Interviewer: What surface of the target does this binder cover?

Designer: A mostly helical patch on bacterial 6-carboxy-5,6,7,8-tetrahydropterin synthase, where charged and nonpolar side chains mingle, with some strand and loop alongside. The binder is a nanobody.

Interviewer: The target's sequence is: MFELIIDTDFAAAHNLRGYKGQCENLHGHNWKVQVVLKSEKLDNLGMVIDFREAKKLIGDVTKKFDHTYLNDMEHFKAENPTTENISRMIYRELTSAMPSGIKVEKVTTWESDRCGATYFE

The starting nanobody is: QLQLVESGGGLVQAGGSMRLSCAASGFTLRKESGWHRQAPGKQRELVAKITLLLTSYDDSVKGRFTISRDNTKNTVYLQMNSLKVEDTAVYYCAAVLYDGDSRETYWGQGTQVTVSS

Predicted complex (target, then binder):
């Protein structure tokens, strides 16, 4: 069993509706994202997936967040764009995007260098 | 009861166009849905998928088929242009629902598409 780790980032603003404190006001983060992929199988070159292909698939998702106000995304009108909810949304989008035989094991998103949330299923 | 109902299938000449519709009741199509097809004697195959953020297509239909969603009608569409005899199949609507962390796929009954030469 192999695990692949891919890190990326995006810059976006959000606010947490109904929160008592500074997070209710509009603010931004440079969000860091770690994706862990899992597979038993290697291709004929000994790779689970080419890292360039994996980065492209992940980038197709994270580009939708980059330089945006997350609360305007249709999904985040129904729930706050918390770090937890961002990780879950990325996880589920990537699960749909990965080739057969490659599982998204978990997604961790950091709102800062010290505070992150992981989603897995 | 959760239901997906396909419509819009039928007979069309090669080179023609057709639009399939899939209406959902009992749940919302906003997250992940798509179209699969099954020709006689063949396995069911993915044709097109739409998620919250992205669309994707099987290579055999890229540039000819377009998936779209109307959230006000709770309906997903497949616009099929430049149809070929090879596109003849039963077309099934599929939707993914999440119950907690459980991912379940629901299927419609299918609609026949026949492309004549």
């Amino acid at each position: 069993m192999f695990e692949l780790i891919i890190d990326t980032d995006f810059a976006a603003a959000h606010n947490l509706r109904g929160y008592k404190g500074q997070c209710e006001n509009l603010h931004g983060h440079n969000w860091k994202v770690q994706v862990v992929l899992k597979s038993e199988k290697l291709d004929n070159l000994g790779m689970v997936i080419d890292f360039r292909e994996a980065k492209k698939l992940i980038g197709d998702v994270t580009k939708k967040f980059d330089h945006t106000y997350l609360n305007d995304m249709e999904h985040f009108k129904a729930e706050n764009p918390t770090t937890e909810n961002i990780s879950r949304m990325i996880y589920r989008e990537l699960t749909s995007a990965m080739p057969s035989g490659i599982k998204v094991e978990k997604v961790t998103t950091w709102e800062s260098d010290r505070c992150g949330a992981t989603y897995f299923e | 009861q959760l239901q997906l109902v396909e419509s819009g299938g039928g007979l069309v000449q090669a080179g023609g166009s057709m639009r399939l519709s899939c209406a959902a009741s009992g749940f919302t199509l906003r997250k992940e849905s798509g179209w699969h097809r099954q020709a006689p004697g063949k396995q069911r195959e993915l044709v097109a998928k739409i998620t919250l953020l992205l669309t994707s297509y099987d290579d055999s239909v890229k540039g000819r088929f377009t998936i779209s969603r109307d959230n006000t009608k709770n309906t997903v569409y497949l616009q099929m242009n430049s149809l070929k005899v090879e596109d003849t199949a039963v077309y099934y609507c599929a939707a993914v629902l999440y119950d907690g962390d459980s991912r379940e796929t629901y299927w419609g009954q299918g609609t026949q598409v026949t492309v004549s030469s």

How should I read the comparisons?

Designer: Every structure and change in binding is computed, not measured. Each variant is compared with the template, the best design so far. Numbering runs sequentially along each chain, without an antibody scheme.

Interviewer: In the binder's CDR2 loop, Thr51 hydrogen-bonds to the target's Glu93. Is predicted binding preserved, improved, or reduced after changing threonine 51 to glutamine?

Designer: Greatly reduced. The variant has no reliable pose, but glutamine may be too long to make that bond from the same place.

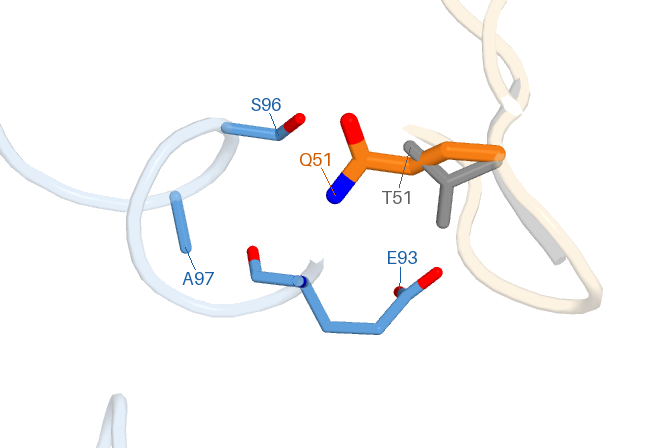
Threonine 51 to glutamine, overlaid on the template's pose, with the old side chain gray, the new one orange, and target residues Glu93, Ser96 and Ala97 blue. The close-ups each come from a single predicted structure, whose polar contacts are dashed; some don't hold up in repeat predictions, and the text doesn't count them.

Interviewer: The binder's Asp101, in CDR3, rests against the target's Glu121. Would aspartate 101 to histidine strengthen the grip?

Designer: No, predicted binding stays roughly where it was, so the template stands. Histidine only grazes the target's Tyr119 and Glu121. Relief from having two acids together may offset the looser contact.

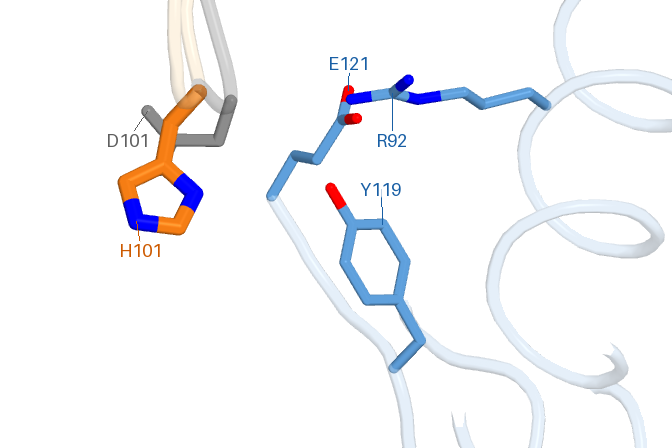
Aspartate 101 to histidine, with target residues Arg92, Tyr119 and Glu121.

Interviewer: Arg103 in CDR3 brushes the target's Thr95 and Ser96. Tell me plainly whether arginine 103 to phenylalanine helps or harms.

Designer: It harms predicted binding severely, and no dependable pose emerges. Such light contacts don't explain so large a loss.

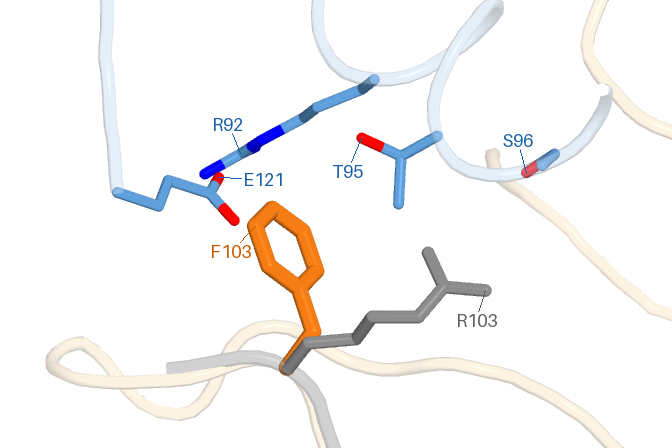
Arginine 103 to phenylalanine, overlaid on the template's pose, with target residues Arg92, Thr95 and Ser96.

Interviewer: Tyr98 in CDR3 lies against the target's Arg92. Is the tyrosine 98 to glutamine variant predicted to bind more strongly?

Designer: No, more weakly, and its placement is uncertain. An aromatic ring offers arginine a broad, flat face, which glutamine probably cannot match.

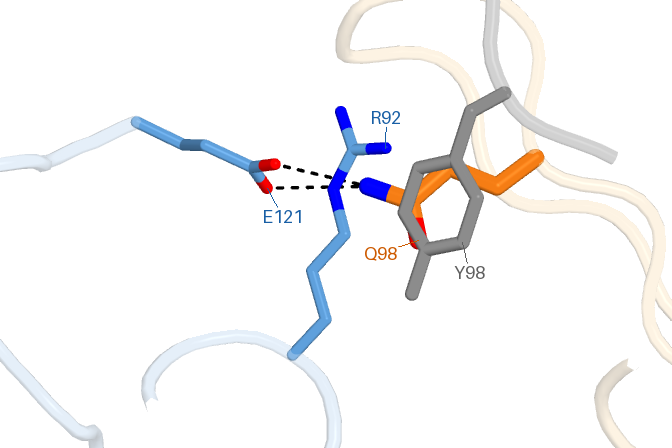
Tyrosine 98 to glutamine, with target residues Arg92 and Glu121.

Interviewer: In CDR2, Lys49 hydrogen-bonds to the backbone of the target's Ser96, while Leu54 skims the target's Asp60, Val61, Lys64 and Glu93. How does binding fare with lysine 49 to leucine plus leucine 54 to asparagine?

Designer: It is predicted to fall sharply, with no trustworthy pose. Leucine's side chain cannot donate lysine's hydrogen bond, and asparagine offers less nonpolar surface than leucine, but this pair alone cannot apportion the blame.

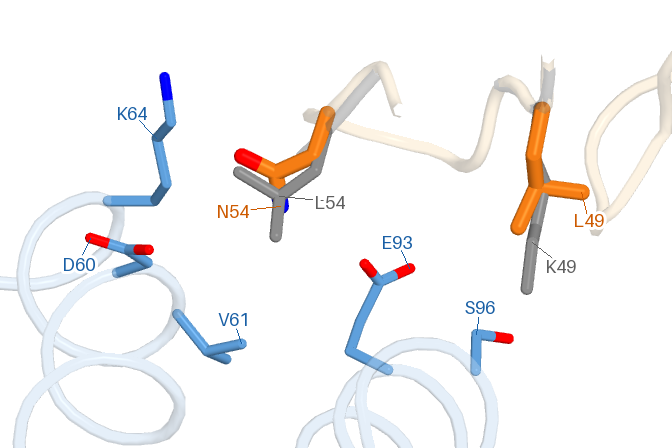
Lysine 49 to leucine and leucine 54 to asparagine, overlaid on the template's pose, with target residues Asp60, Glu93 and Ser96.

Interviewer: Arg30 in CDR1 forms a salt bridge with the target's Glu74, and the binder's Asp101 still meets the target's Glu121. Would arginine 30 to lysine with aspartate 101 to alanine strengthen the grip?

Designer: Yes, predicted binding strengthens, and this becomes the template. Lys30 has no lasting target contact, while Ala101 still rests on Glu121. Removing an acid beside an acid while keeping the contact could help, but neither replacement can be credited separately.

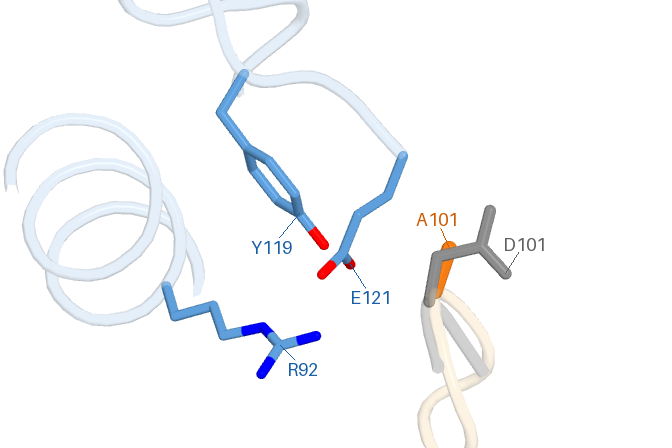
Aspartate 101 to alanine, with target residues Arg92, Tyr119 and Glu121.

Interviewer: Does lysine 49 to leucine help or harm by itself, given that lysine's bond to the backbone of the target's Ser96?

Designer: It harms predicted binding badly, leaving the pose unresolved. With the replacement isolated, the likely cause is loss of the amino group that supplies that bond.

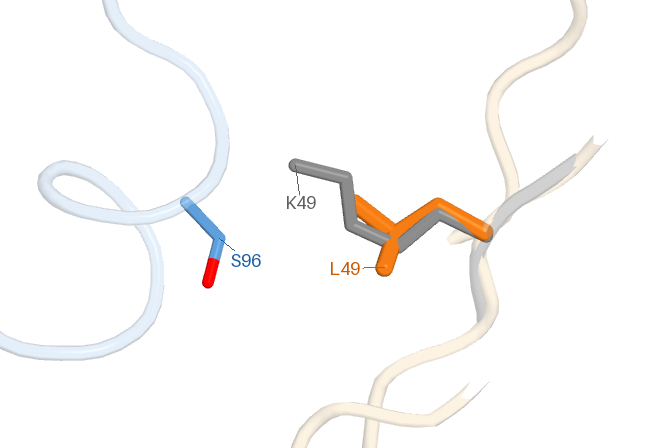
Lysine 49 to leucine, overlaid on the template's pose, with target residue Ser96.

Interviewer: Ser56 in CDR2 makes no consistent contact with the target. Is the serine 56 to isoleucine variant predicted to bind more strongly?

Designer: Yes, much more strongly, and it becomes the template. Ile56 settles against the target's Ala97. The larger, nonpolar side chain probably covers a small hydrophobic spot that serine leaves open.

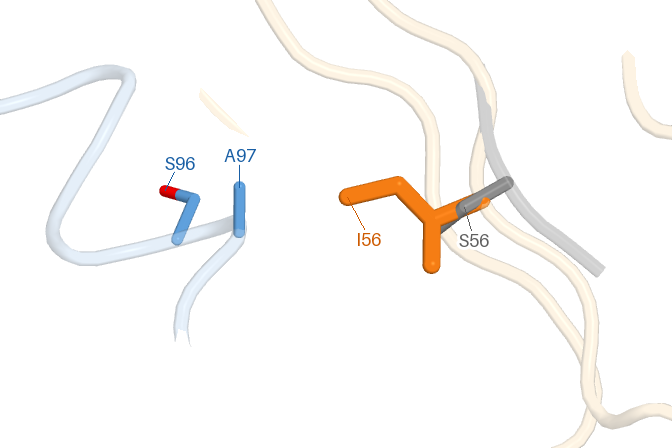
Serine 56 to isoleucine, with target residues Ser96 and Ala97.

Interviewer: Starting from that contact with Ala97, is binding preserved, improved, or reduced after isoleucine 56 to valine?

Designer: Reduced, in the prediction, so isoleucine stays. Valine loses the steady contact, although the binder's Leu54 gains one with the target's Val61. Being one carbon shorter apparently leaves Ala97 out of reach.

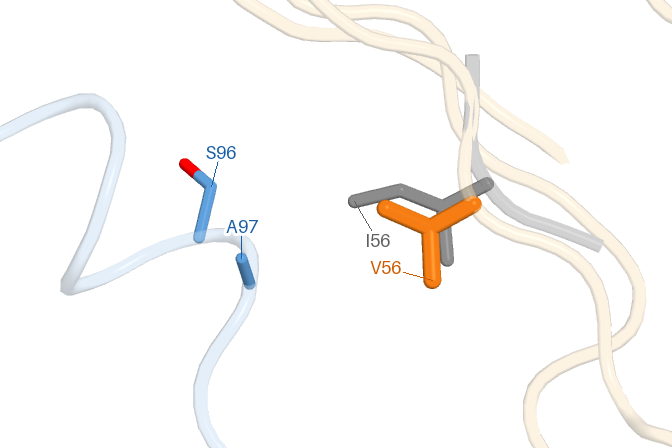
Isoleucine 56 to valine, with target residues Ser96 and Ala97.

Interviewer: In CDR2, Leu52 sits against the target's His75 and Met89, and its backbone hydrogen-bonds to Glu93. The binder's Thr55 has no regular partner. Would leucine 52 to proline with threonine 55 to lysine tighten the grip?

Designer: No, modelled binding is about the same, and neither is kept. Pro52 only brushes Met89 and Glu93, and Lys55 finds no steady partner. Leucine's contacts may be dispensable, unless the two replacements offset each other.

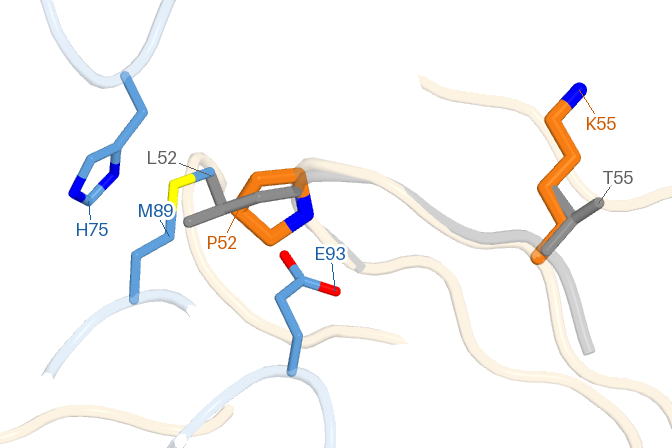
Leucine 52 to proline and threonine 55 to lysine, with target residues His75, Met89 and Glu93.

Interviewer: Back to the binder's Tyr98, against the target's Arg92. Does tyrosine 98 to tryptophan help or harm?

Designer: It harms predicted binding. Tryptophan keeps the Arg92 contact and also reaches the target's Glu121, so contacts alone don't explain the loss. Tyrosine's size or hydroxyl may suit the site better.

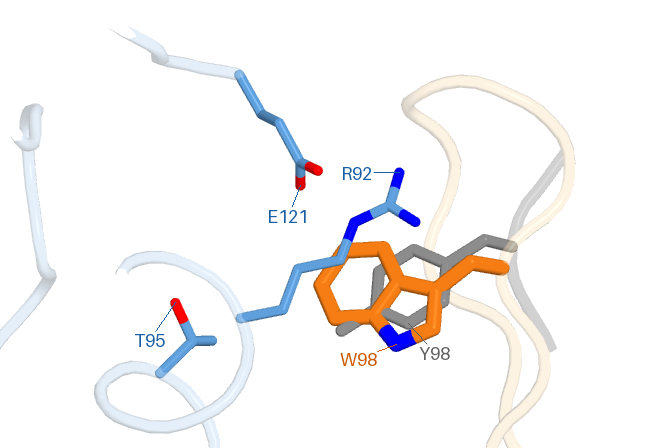
Tyrosine 98 to tryptophan, with target residues Arg92, Thr95 and Glu121.

Interviewer: In this template, the binder's Leu54 leans on the target's Asp60. Is the leucine 54 to tyrosine variant expected to bind more strongly?

Designer: No, far more weakly, with no convincing pose. The long, rigid ring may be hard to accommodate against the target's helices.

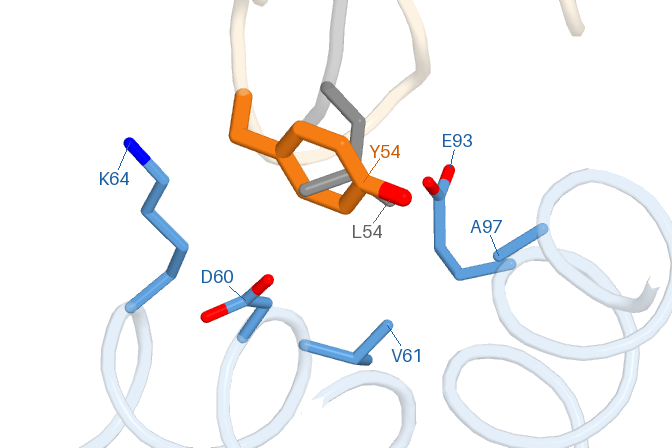
Leucine 54 to tyrosine, with target residues Asp60, Val61, Lys64 and Glu93.

Interviewer: What happens to binding with tyrosine 98 to glutamate, where the binder's ring meets the target's Arg92?

Designer: It drops steeply in the prediction, even though glutamate lies against Arg92 and forms a salt bridge with it. Charge pairing apparently cannot replace tyrosine's packing, perhaps because taking water away from a carboxylate is costly.

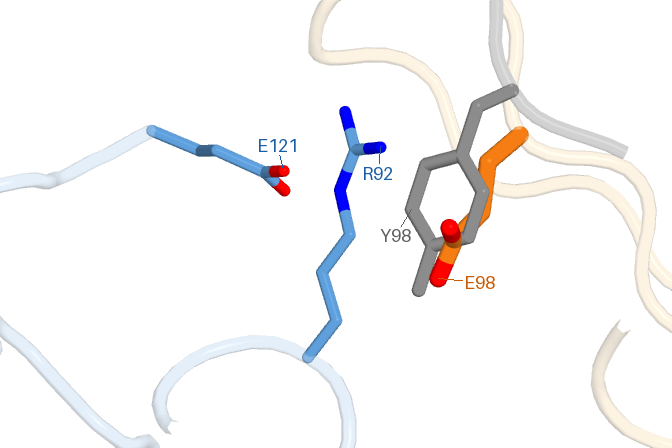
Tyrosine 98 to glutamate, with target residues Arg92 and Glu121.

Interviewer: Leu53 in CDR2 nestles among the target's Lys64, Phe65, Met89 and Glu93, with a backbone hydrogen bond to Glu93. Would leucine 53 to proline strengthen the grip?

Designer: No, it greatly weakens the predicted grip, and the pose is uncertain. Proline lacks a backbone amide hydrogen and leucine's reach, so it probably sacrifices both bond and packing. It may also distort the loop.

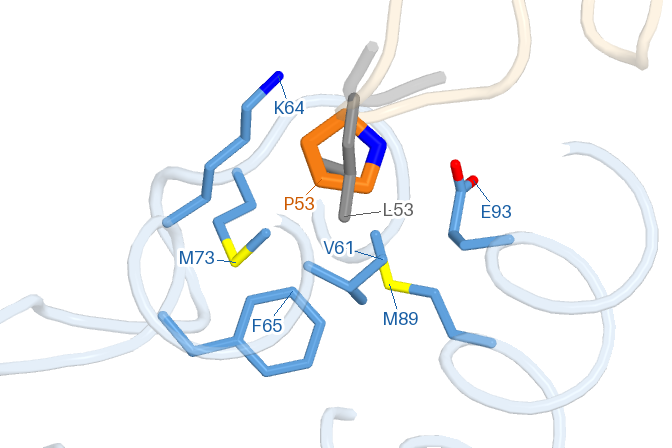
Leucine 53 to proline, with target residues Lys64, Phe65, Met89 and Glu93.

Interviewer: The binder's Tyr98 meets the target's Arg92, and its Arg103 now rests on the target's Thr95. Does tyrosine 98 to phenylalanine with arginine 103 to phenylalanine help or harm?

Designer: It harms computed binding greatly. Phe103 lies against Arg92, which Phe98 scarcely reaches. The binder's Gly100 loses its backbone bond to Arg92, and Ala101 leaves the target's Glu121, suggesting that CDR3 rearranges. The replacement at 103 is damaging alone in the starting design, so I can't blame the missing hydroxyl.

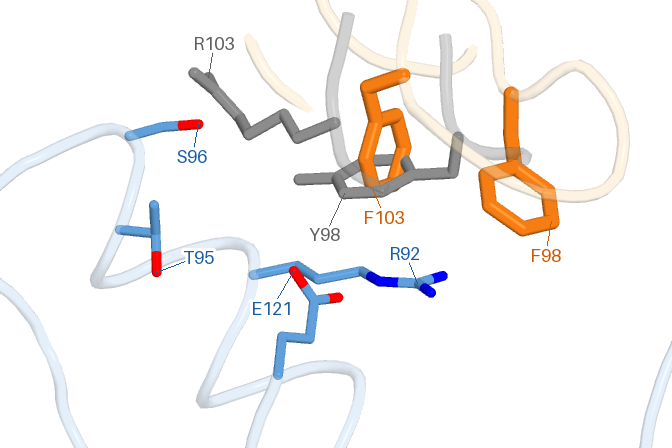
Tyrosine 98 and arginine 103 each to phenylalanine, with target residues Arg92, Thr95 and Glu121.

Interviewer: Lys31 in CDR1 sits near the target's Arg92, another positive charge. Is the lysine 31 to aspartate variant predicted to bind more strongly?

Designer: Yes, it appears to, and it becomes the template. Asp31 makes no persistent target contact, so the gain probably comes from removing repulsion.

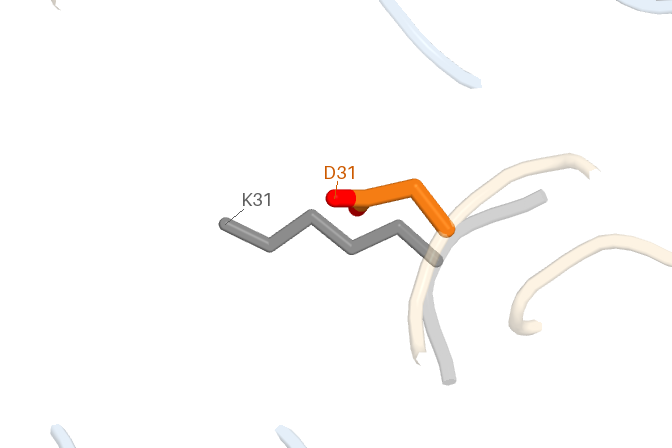
Lysine 31 to aspartate, with no target residue close enough to be drawn.

Interviewer: The binder's Thr51 still hydrogen-bonds to the target's Glu93. Is binding preserved, improved, or reduced following threonine 51 to arginine?

Designer: Predicted binding is greatly reduced. Yet arginine forms a salt bridge with Glu93, bonds to the target's Arg92 backbone, and presses against both residues and Ser96. Elsewhere, the binder's Leu54 and Ile56 gain contacts, while Arg103 loses its hold on the target's Thr95. Taken with glutamine, this suggests that a long side chain fits poorly here, whatever contacts it adds.

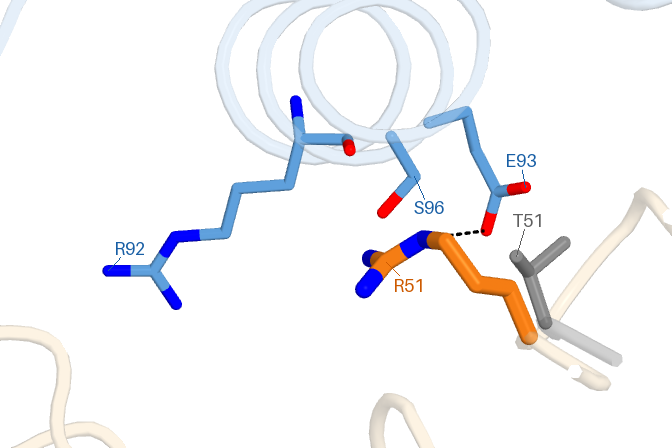
Threonine 51 to arginine, with target residues Arg92, Glu93 and Ser96.

Interviewer: Would leucine 54 to histidine strengthen the grip, where the binder's leucine touches the target's Asp60?

Designer: No, the modelled grip is far weaker. Histidine hydrogen-bonds to the target's Glu93 and Asp60 backbone, and lies against Val61 and Lys64. Those bonds may not repay the cost of partly burying a polar ring.

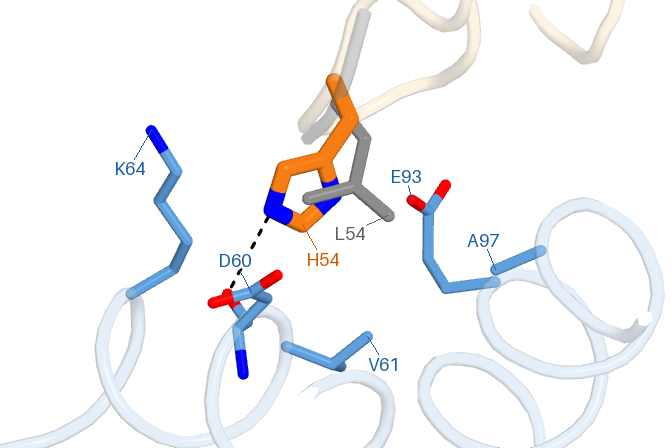
Leucine 54 to histidine, with target residues Asp60, Val61, Lys64 and Glu93.

Interviewer: At that same contact with Asp60, does leucine 54 to asparagine alone help or harm?

Designer: It harms predicted binding severely. Asparagine only skims the target's Asp60, Val61, Lys64 and Glu93. The binder's Thr51 and Leu53 gain contacts, but Leu52 loses the target's His75. Since asparagine is close to leucine in size, nonpolar character probably matters here.

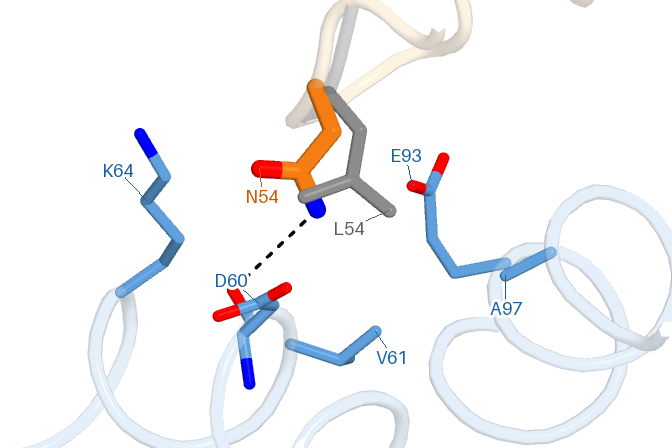
Leucine 54 to asparagine, with target residues Asp60, Val61, Lys64 and Glu93.

Interviewer: Which design ranks highest overall?

Designer: The one combining arginine 30 to lysine, lysine 31 to aspartate, serine 56 to isoleucine and aspartate 101 to alanine. Its predicted binding is far better than the start's, and its interface is modelled with confidence.

Its sequence is: QLQLVESGGGLVQAGGSMRLSCAASGFTLKDESGWHRQAPGKQRELVAKITLLLTIYDDSVKGRFTISRDNTKNTVYLQMNSLKVEDTAVYYCAAVLYDGASRETYWGQGTQVTVSS

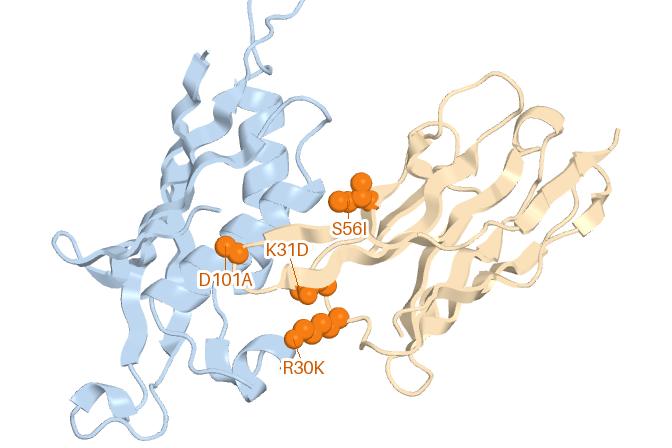
The whole final complex, with the target pale blue, the binder pale orange, and side chains that differ from the start as orange spheres.

Interviewer: What does this target want from a binder?

Designer: The predictions favor a CDR2 that combines hydrogen bonds with aliphatic packing. The binder's Lys49 donates a bond to the target's Ser96 backbone, and the small Thr51 bonds to the target's Glu93. Leu53 fits against the target's Phe65 and Met89, Leu54 against Asp60, and position 56 does best with isoleucine, long enough to reach the target's Ala97. Positions 52 and 55 seem more tolerant, though they change only as a pair.

In CDR3, the predictions favor tyrosine at 98 against the target's Arg92, and arginine at 103 beside Thr95. The binder's Gly100 backbone and, in CDR1, Glu32 also bond to the target, but neither is varied.

Interviewer: And what should a binder avoid?

Designer: The predictions disfavor a positive charge at binder position 31, leucine at 49, long side chains at 51, proline at 53, polar or aromatic residues at 54, and phenylalanine at 103. They also caution against trusting added contacts: glutamate at 98 and arginine at 51 each gain a salt bridge, yet both are expected to bind far more weakly.